# A nanobody against a CRISPR-associated protein

The surface this nanobody covers on its target, a CRISPR-associated protein from Bacillaceae, comprises a helix, the neighbouring strand and their adjoining loops, plus a tryptophan from another helix.

Target sequence: MKMFVILSHKLSEIQIQEINQRFKIDDIVYLPDSLQKIWSNIPASGEWQEDFLREIKNWLSKQLKKGDKLIVQGEFGATFCLVQWLKKRGYVVYYATTERKVIEEQLKDGTIRTNRIFQHVNFREYPAG

Starting nanobody: EVQLLESGGGEVQPGGSLRLSCAASGFAVSDGLMSWYRQAPGKQREWVSYITSSGETFYAESVKGRFTISRDNAKNTLYLQMSSLRAEDTAVYYCAKVVLIPMPDGSLRIAFVWGQGTLVTVKP

Predicted structure:
Amino acid sequence: MKMFVILSHKLSEIQIQEINQRFKIDDIVYLPDSLQKIWSNIPASGEWQEDFLREIKNWLSKQLKKGDKLIVQGEFGATFCLVQWLKKRGYVVYYATTERKVIEEQLKDGTIRTNRIFQHVNFREYPAG
Amino acid sequence: EVQLLESGGGEVQPGGSLRLSCAASGFAVSDGLMSWYRQAPGKQREWVSYITSSGETFYAESVKGRFTISRDNAKNTLYLQMSSLRAEDTAVYYCAKVVLIPMPDGSLRIAFVWGQGTLVTVKP
């Protein structure tokens, strides 16, 4: 059983541990570099093209086996299309939830610097809609 | 080459303590997340604890407050200090390290490298 990861970035250490602990999966697969470039560079101009995800879908069709799970998150249109395509084929698809945290740092001159970070909480299954 | 060697297992009475060691080679124990797992007879391997590259520690609920994960960078060794041991803690204990494996099709796989394990037996 594998977890396929289709994200704009690599998993954090804590995310990898959740996949192993919660799903009992220790085989995690990223896209080949050429397909990762497609996922990370969905064109911002023009209308959605049906063939944007063709190569990714073809690769997934060859790699996916019954019971494999996926994490999919990226450009909103691409994510919607790919998640819909996967769920129609009976796969369970997840996204990462985060919560905003504010970190304050007092500098030597007494001023306060505020940083906002998004901390991973867990993976959540995409709803049926 | 990433290699892990667990030691320190043995027999202990209920309520007793044991310290497990995991000697690492091929990488520094501080370079990434390291973890302890255990497998009781007839059961699936379960997670026990991990320590992140920054030193933050996390524990399974069943061991929280009784087990402490730590590392010694000078000895390149991961530790699991176990106390208040119970019969249900009986298992083979493994340390683990995550590695990236390039595949022939250009994809990357994340895999866990495991040691051979060390047996902990808590007498009934």
């Amino acid at each position: 059983m594998k977890m396929f990861v289709i994200l704009s970035h690599k998993l954090s250490e804590i995310q990898i541990q959740e996949i192993n602990q919660r799903f009992k999966i220790d085989d995690i697969v990223y896209l080949p570099d050429s397909l990762q470039k497609i996922w990370s560079n969905i064109p911002a101009s023009g209308e959605w093209q049906e063939d944007f995800l063709r190569e990714i879908k073809n690769w997934l069709s060859k790699q996916l086996k019954k019971g494999d799970k996926l994490i999919v998150q990226g450009e909103f249109g691409a994510t919607f299309c790919l998640v819909q395509w996967l769920k129609k084929r009976g796969y369970v698809v997840y996204y990462a939830t985060t919560e905003r945290k504010v970190i304050e740092e007092q500098l030597k001159d007494g001023t306060i610097r505020t940083n906002r970070i998004f901390q991973h909480v867990n993976f959540r299954e995409y709803p049926a809609g | 080459e990433v290699q892990l060697l667990e030691s320190g297992g043995g027999e202990v009475q209920p309520g007793g303590s044991l310290r497990l060691s995991c000697a690492a080679s091929g990488f520094a124990v501080s370079d990434g997340l390291m973890s302890w797992y255990r497998q009781a007879p007839g059961k699936q391997r379960e997670w026990v604890s991990y320590i992140t590259s920054s030193g933050e520690t996390f524990y399974a609920e069943s061991v929280k407050g009784r087990f402490t994960i730590s590392r010694d960078n000078a000895k390149n060794t991961l530790y699991l200090q176990m106390s208040s041991l119970r019969a249900e803690d009986t298992a083979v204990y493994y340390c683990a390290k995550v590695v990236l494996i390039p595949m022939p099709d250009g994809s990357l796989r994340i895999a866990f490298v495991w040691g051979q394990g060390t047996l902990v037996t808590v007498k009934p």

All structures and outcomes here are computed predictions, untested by experiment. Numbering is sequential along each chain rather than by an antibody scheme, and residues belong to the binder unless called the target's. Each variant is built on, and compared with, the best design so far.

## CDR3 and the target strand

What verdict would you give p.Gly32Asn/p.Thr52Tyr/p.Asp105Leu/p.Ile110Thr? Very unfavourable; predicted binding falls sharply. The binder can no longer be placed reliably. Ile110 had rested against target Ile16, Ile28 and Tyr30, so polar threonine is a plausible culprit, though it is not tested alone.

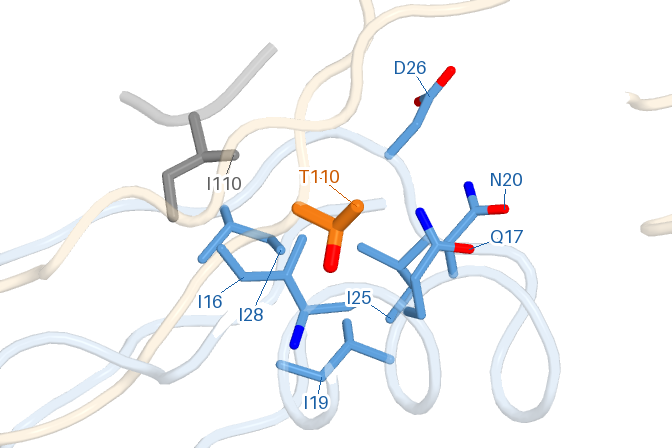
Here p.Ile110Thr is laid onto the earlier pose near target Ile16 and Ile28, with the old side chain gray, the new orange and target residues blue. Throughout, dashed lines are the polar contacts of just the one model drawn; some don't hold up in repeat predictions, and the text doesn't count them.

How does p.Ala111Lys affect the thermodynamic favourability of binding? It is predicted to go up. Alanine hardly reached target Asp26, whereas the long, positive lysine lies along target Asp27 and forms a salt bridge with it, probably explaining the gain. Lys111 stays.

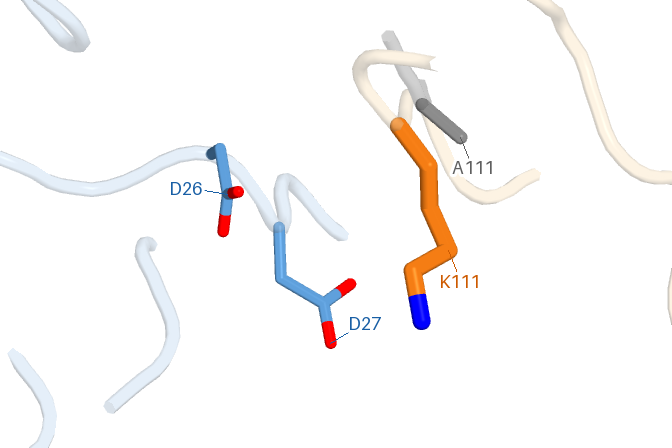
The change p.Ala111Lys is shown beside target Asp26 and Asp27.

Could p.Tyr50Met/p.Thr52Lys/p.Arg109Lys/p.Phe112Ser boost binding? No, it is expected to reduce it. Lys109 pairs with target Asp26 as well as Asp27, but Ser112 lacks phenylalanine's contact with target Ile16. The binder shifts, and Leu108 loses its backbone hydrogen bond to target Tyr30. The added charge pairing apparently cannot compensate.

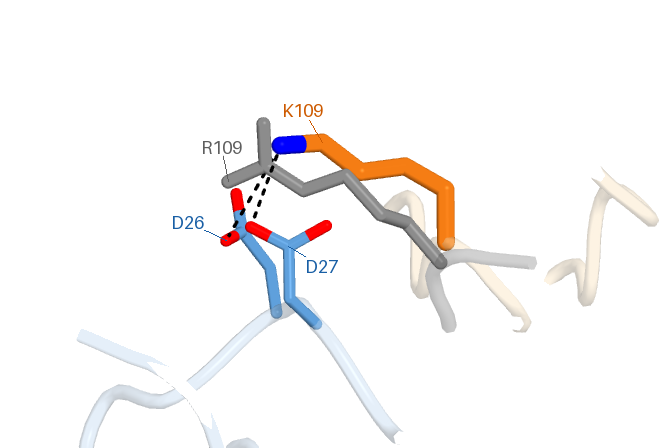
Target Asp26 and Asp27 accompany p.Arg109Lys, with the old binder laid onto the new pose.

What does p.Arg109His do to affinity? Predicted affinity increases, and His109 is kept. A hydrogen bond replaces the salt bridge to target Asp27, contact with target Val29 persists, and Asp105 gains a hydrogen bond to target Trp59. A compact ring may suit this spot better than flexible arginine.

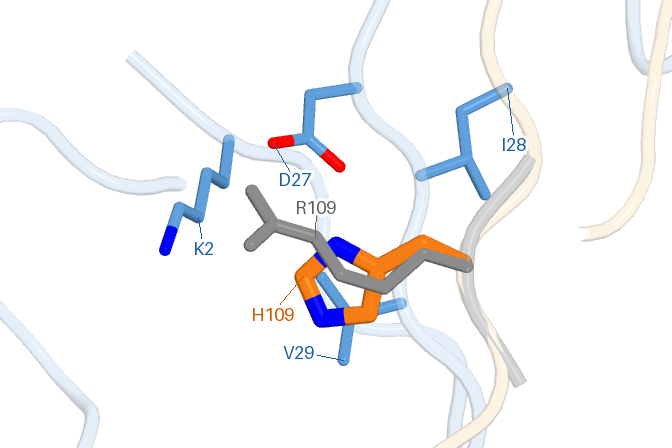
The change p.Arg109His appears with target Asp27, Ile28 and Val29.

If p.Lys111Tyr were made, would binding suffer? Yes, modelled binding suffers. Tyrosine still leans on target Asp27 but cannot form the salt bridge, and Asp105 loses its bond to target Trp59. This suggests that lysine's charge matters beyond its reach.

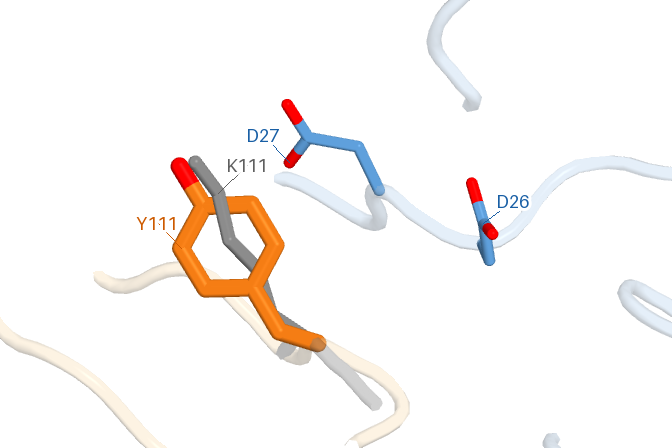
Target Asp26 and Asp27 are drawn beside p.Lys111Tyr.

## The target helix and the patch beside it

How would you judge p.Gly32Asp/p.Leu33Asp/p.Gly106Asn/p.Ile110Leu? Strongly unfavourable; computed binding drops steeply. Leu110 preserves isoleucine's contacts. However, where Leu33 covered target Glu13 and Gln17, Asp33 brings a probably repulsive negative charge near that glutamate. Tyr37 also loses its hydrogen bonds to target Gln17 and Asn20.

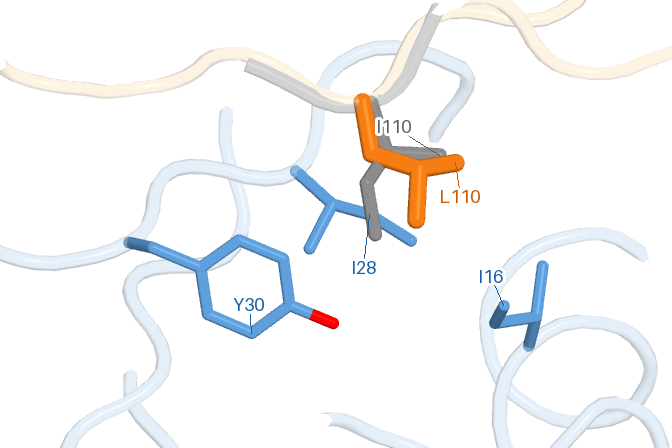
The change p.Ile110Leu is shown among target Ile16, Ile28 and Tyr30.

How does the favourability of binding respond to p.Leu33Asp/p.Ser35Arg/p.Tyr50Val/p.Ser53Asp? It goes far down in the prediction. Arg35 gains a salt bridge to target Glu13, but Asp33 again crowds that acid, and Asp53 gives up serine's hydrogen bonds to it. Tyr37 again loses its bonds to the helix. Added acids seem poorly suited here.

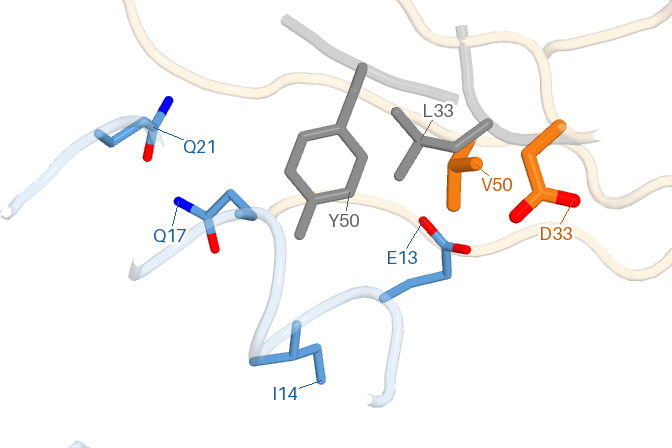
The changes p.Leu33Asp/p.Tyr50Val appear with target Glu13, Ile14, Gln17 and Gln21.

Could p.Thr52Ile/p.Ile110Val strengthen binding? Yes, it is predicted to, and both changes carry forward. Ile52 settles against target Glu13, which threonine only grazed. Val110 no longer packs against target Ile28 but keeps the backbone bond to it, while Leu33 reaches target Ile16 and Ser35 bonds to target Gln17. A closer fit on the helix may explain the result.

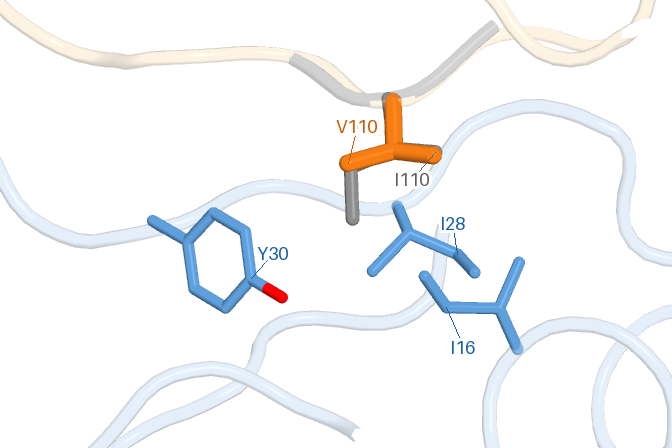
Target Ile16, Ile28 and Tyr30 surround p.Ile110Val.

What effect does p.Phe58Ile/p.Val110Ser have on affinity? Computed affinity decreases. Ile58 loses phenylalanine's contact with target Ile14. Ser110 hydrogen-bonds to target Tyr30 but no longer covers target Ile16. Both changes give up nonpolar contact, a likely cost.

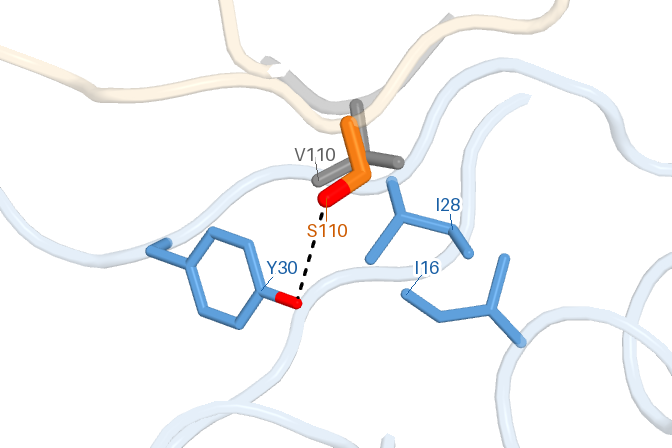
The change p.Val110Ser is drawn with target Ile16, Ile28 and Tyr30.

Would binding suffer with p.Leu33Lys/p.Ser107Phe/p.His109Asn/p.Val110Ile? Yes, severely, according to the prediction. No dependable arrangement emerges, so contacts cannot explain it. Earlier designs accommodate Ile110, which directs suspicion to the replacements of Leu33 on the target helix, Ser107 by target Pro32 and Trp59, and His109 on the strand.

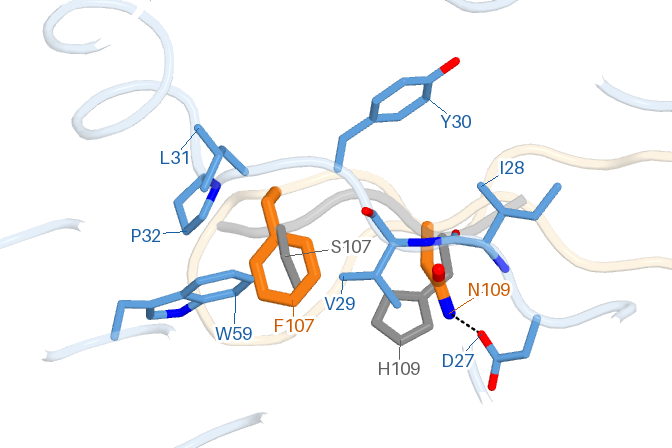
The changes p.Ser107Phe/p.His109Asn appear with target Asp27, Val29, Pro32 and Trp59.

What is your verdict on p.Tyr50Asn/p.Val98Asp? Unfavourable; predicted binding goes down. Asn50 still meets target Gln17, but Asp98 scarcely reaches target Ile16, valine's former partner. Ser35 and Tyr37 lose their hydrogen bonds to the helix. A charge beside that nonpolar isoleucine may be costly.

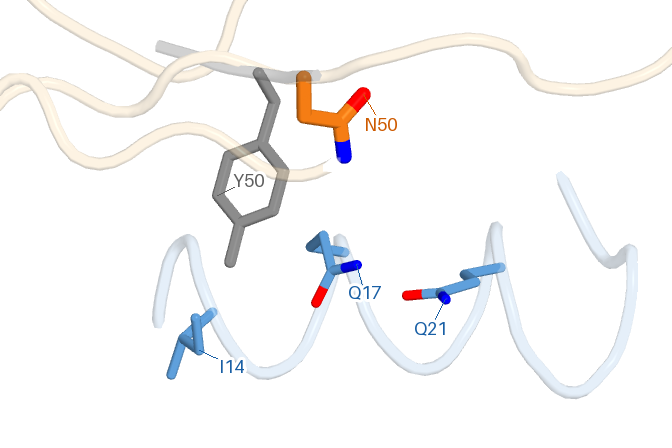
Target Ile14, Gln17 and Gln21 are shown around p.Tyr50Asn.

How is the favourability of binding affected by p.Val110Pro? It is computed to fall greatly. Valine's backbone bond to target Ile28 disappears, and the binder sits differently, with Pro110 against target Pro32, Leu35 and Trp59. Proline has no backbone amide hydrogen, so it probably disrupts pairing with the strand.

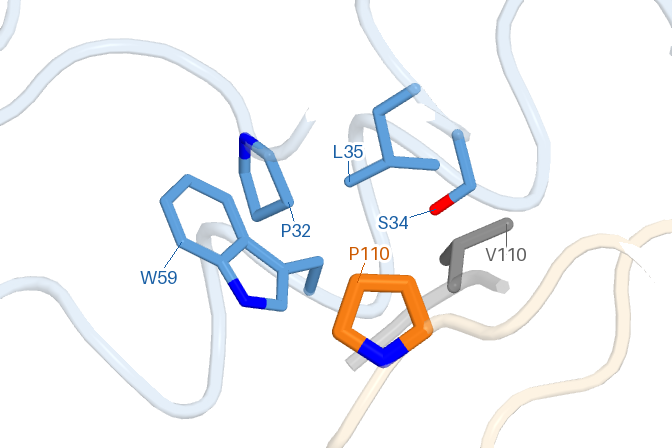
The change p.Val110Pro appears near target Pro32, Ser34, Leu35 and Trp59, with the old binder laid onto the new pose.

Might p.Ile52His/p.Val110Gln boost binding? No, a large reduction is expected. His52 adds a hydrogen bond to target Glu13 and Gln110 adds one to target Tyr30, yet Leu33 and Phe58 part from target Ile16 and Ile14, respectively. The new bonds may not repay the lost packing and the cost of stripping water from polar groups.

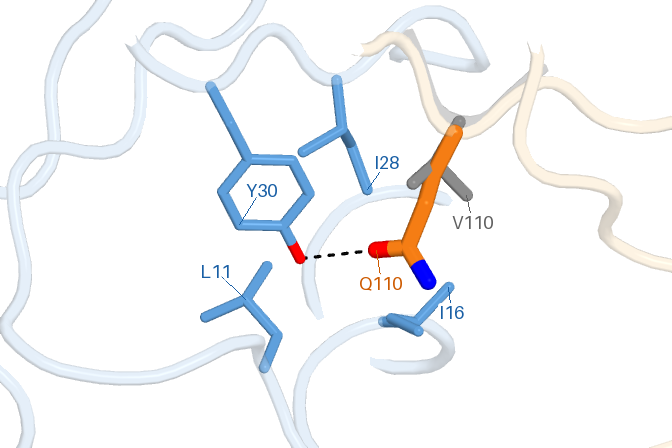
Target Leu11, Ile16, Ile28 and Tyr30 frame p.Val110Gln.

## The centre and rim of the interface

How would you rate the effect of p.Met34Leu/p.Val98Ala/p.Ser107Thr/p.Val110Ile on affinity? Modelled affinity increases, and all four changes stay. Ile110 again packs against target Ile28, Thr107 keeps serine's contacts with target Pro32 and Trp59, and Gln44 reaches target Lys24. Leu34 makes no lasting target contact, Ala98 only brushes target Ile16, and Leu33 and Asp105 lose hydrogen bonds. Fuller packing at 110 may help, but no change earns the credit alone.

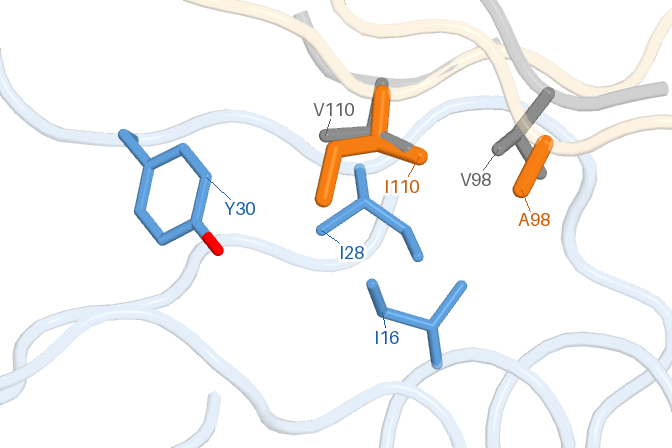
The changes p.Val98Ala/p.Val110Ile are shown with target Ile16, Ile28 and Tyr30.

If p.Ile52Tyr/p.Gly106Glu were made, would binding suffer? Yes, predicted binding suffers badly. Local contacts do not explain it: Tyr52 still lies against target Glu13 and Ile14, and Glu106, like glycine, merely skirts target Pro32 and Asp33. Elsewhere, Ser35 and Tyr37 lose their bonds to target Gln17, which may matter more.

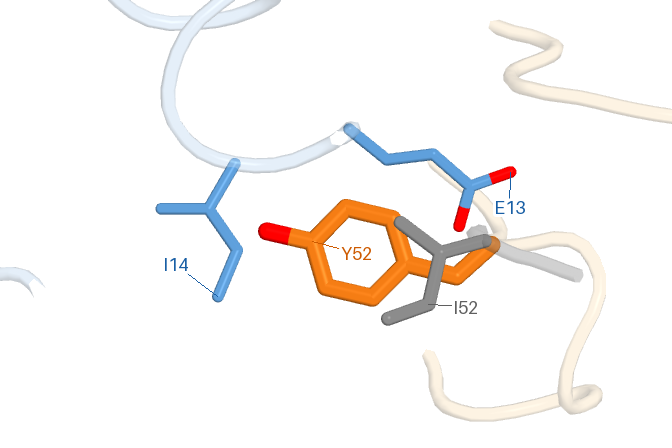
Target Glu13 and Ile14 are drawn next to p.Ile52Tyr.

What verdict fits p.Gly32Asn/p.Ser35Lys/p.Leu108His/p.Ile110Val? Very unfavourable; computed binding goes far down. His108 and Val110 retain their predecessors' contacts, and position 32 stays peripheral. Lys35 bonds to target Gln17 and Asn20, but Leu33 loses its packing and Tyr37 its hydrogen bond with that glutamine. The longer side chain may displace its neighbours.

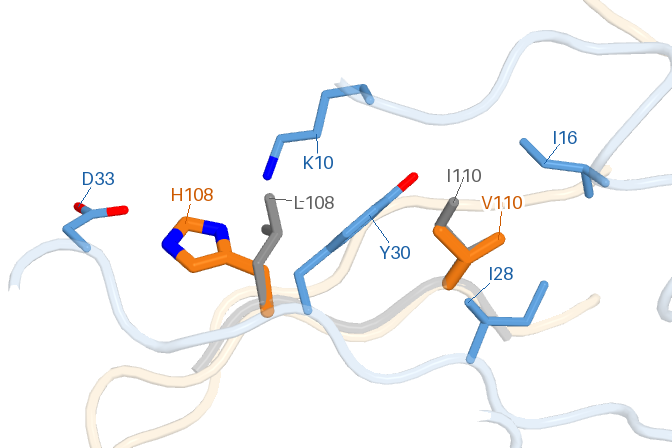
The changes p.Leu108His/p.Ile110Val appear with target Lys10, Ile16, Ile28, Tyr30 and Asp33.

What happens to the favourability of binding with p.Ile52Thr/p.Ile101Val/p.Thr107Ser/p.Lys111Ala? It drops sharply in the prediction. Thr52 gives up packing against target Glu13 and Ile14, Ser107 loses target Trp59, and Ala111 cannot reach target Asp27. Position 101 has no stable target contact either way. The separate losses plausibly add up.

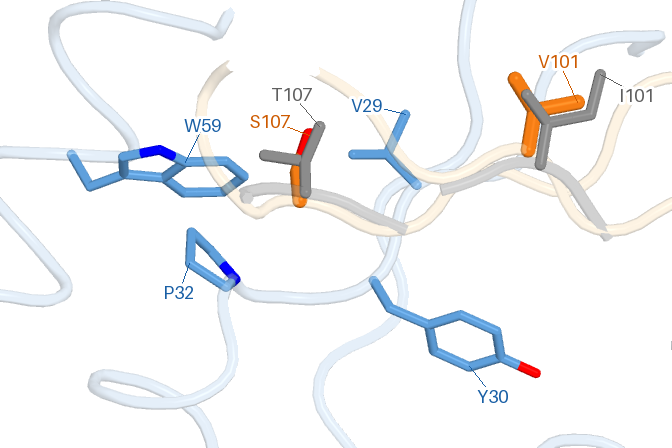
Target Val29, Tyr30, Pro32 and Trp59 accompany p.Ile101Val/p.Thr107Ser.

## The whole interface

The best design overall carries p.Met34Leu/p.Thr52Ile/p.Val98Ala/p.Ser107Thr/p.Arg109His/p.Ala111Lys, with position 110 back at isoleucine. It is predicted to bind far better than the starting nanobody, through a confidently modelled interface.

Final sequence: EVQLLESGGGEVQPGGSLRLSCAASGFAVSDGLLSWYRQAPGKQREWVSYIISSGETFYAESVKGRFTISRDNAKNTLYLQMSSLRAEDTAVYYCAKAVLIPMPDGTLHIKFVWGQGTLVTVKP

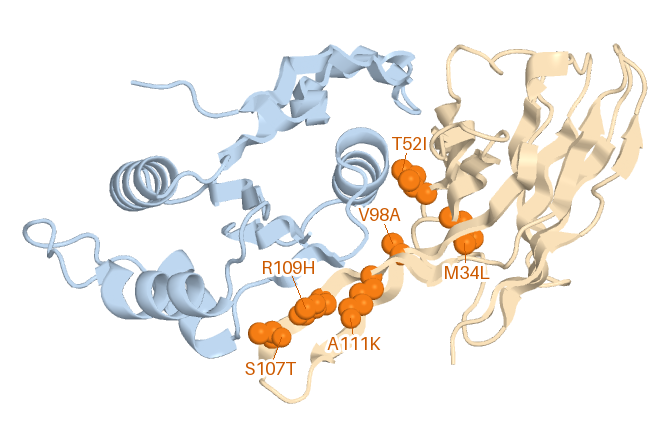
The final complex shows the target in pale blue and the binder in pale orange, with side chains that differ from the start as orange spheres.

So what does this target want? Along its strand, the predictions favour backbone pairing from Leu108, Ile110 and Phe112 to target Tyr30, Ile28 and Asp26, respectively. They favour isoleucine or valine at 110, histidine at 109 and lysine at 111 beside target Asp27, and a small residue such as Thr107 against target Pro32 and Trp59.

On the helix, they favour nonpolar packing from Leu33, Ile52, Phe58 and Phe112, with hydrogen bonds from Ser53 to target Glu13 and from Ser35 and Tyr37 to target Gln17. Every variant reported to lose that Tyr37 bond fares worse.

The predictions argue against proline at 110 and against removing the charge at 111. Less directly, because the changes come in groups, they also disfavour polar side chains at 110, acids near target Glu13 or Ile16, and long basic residues at 35.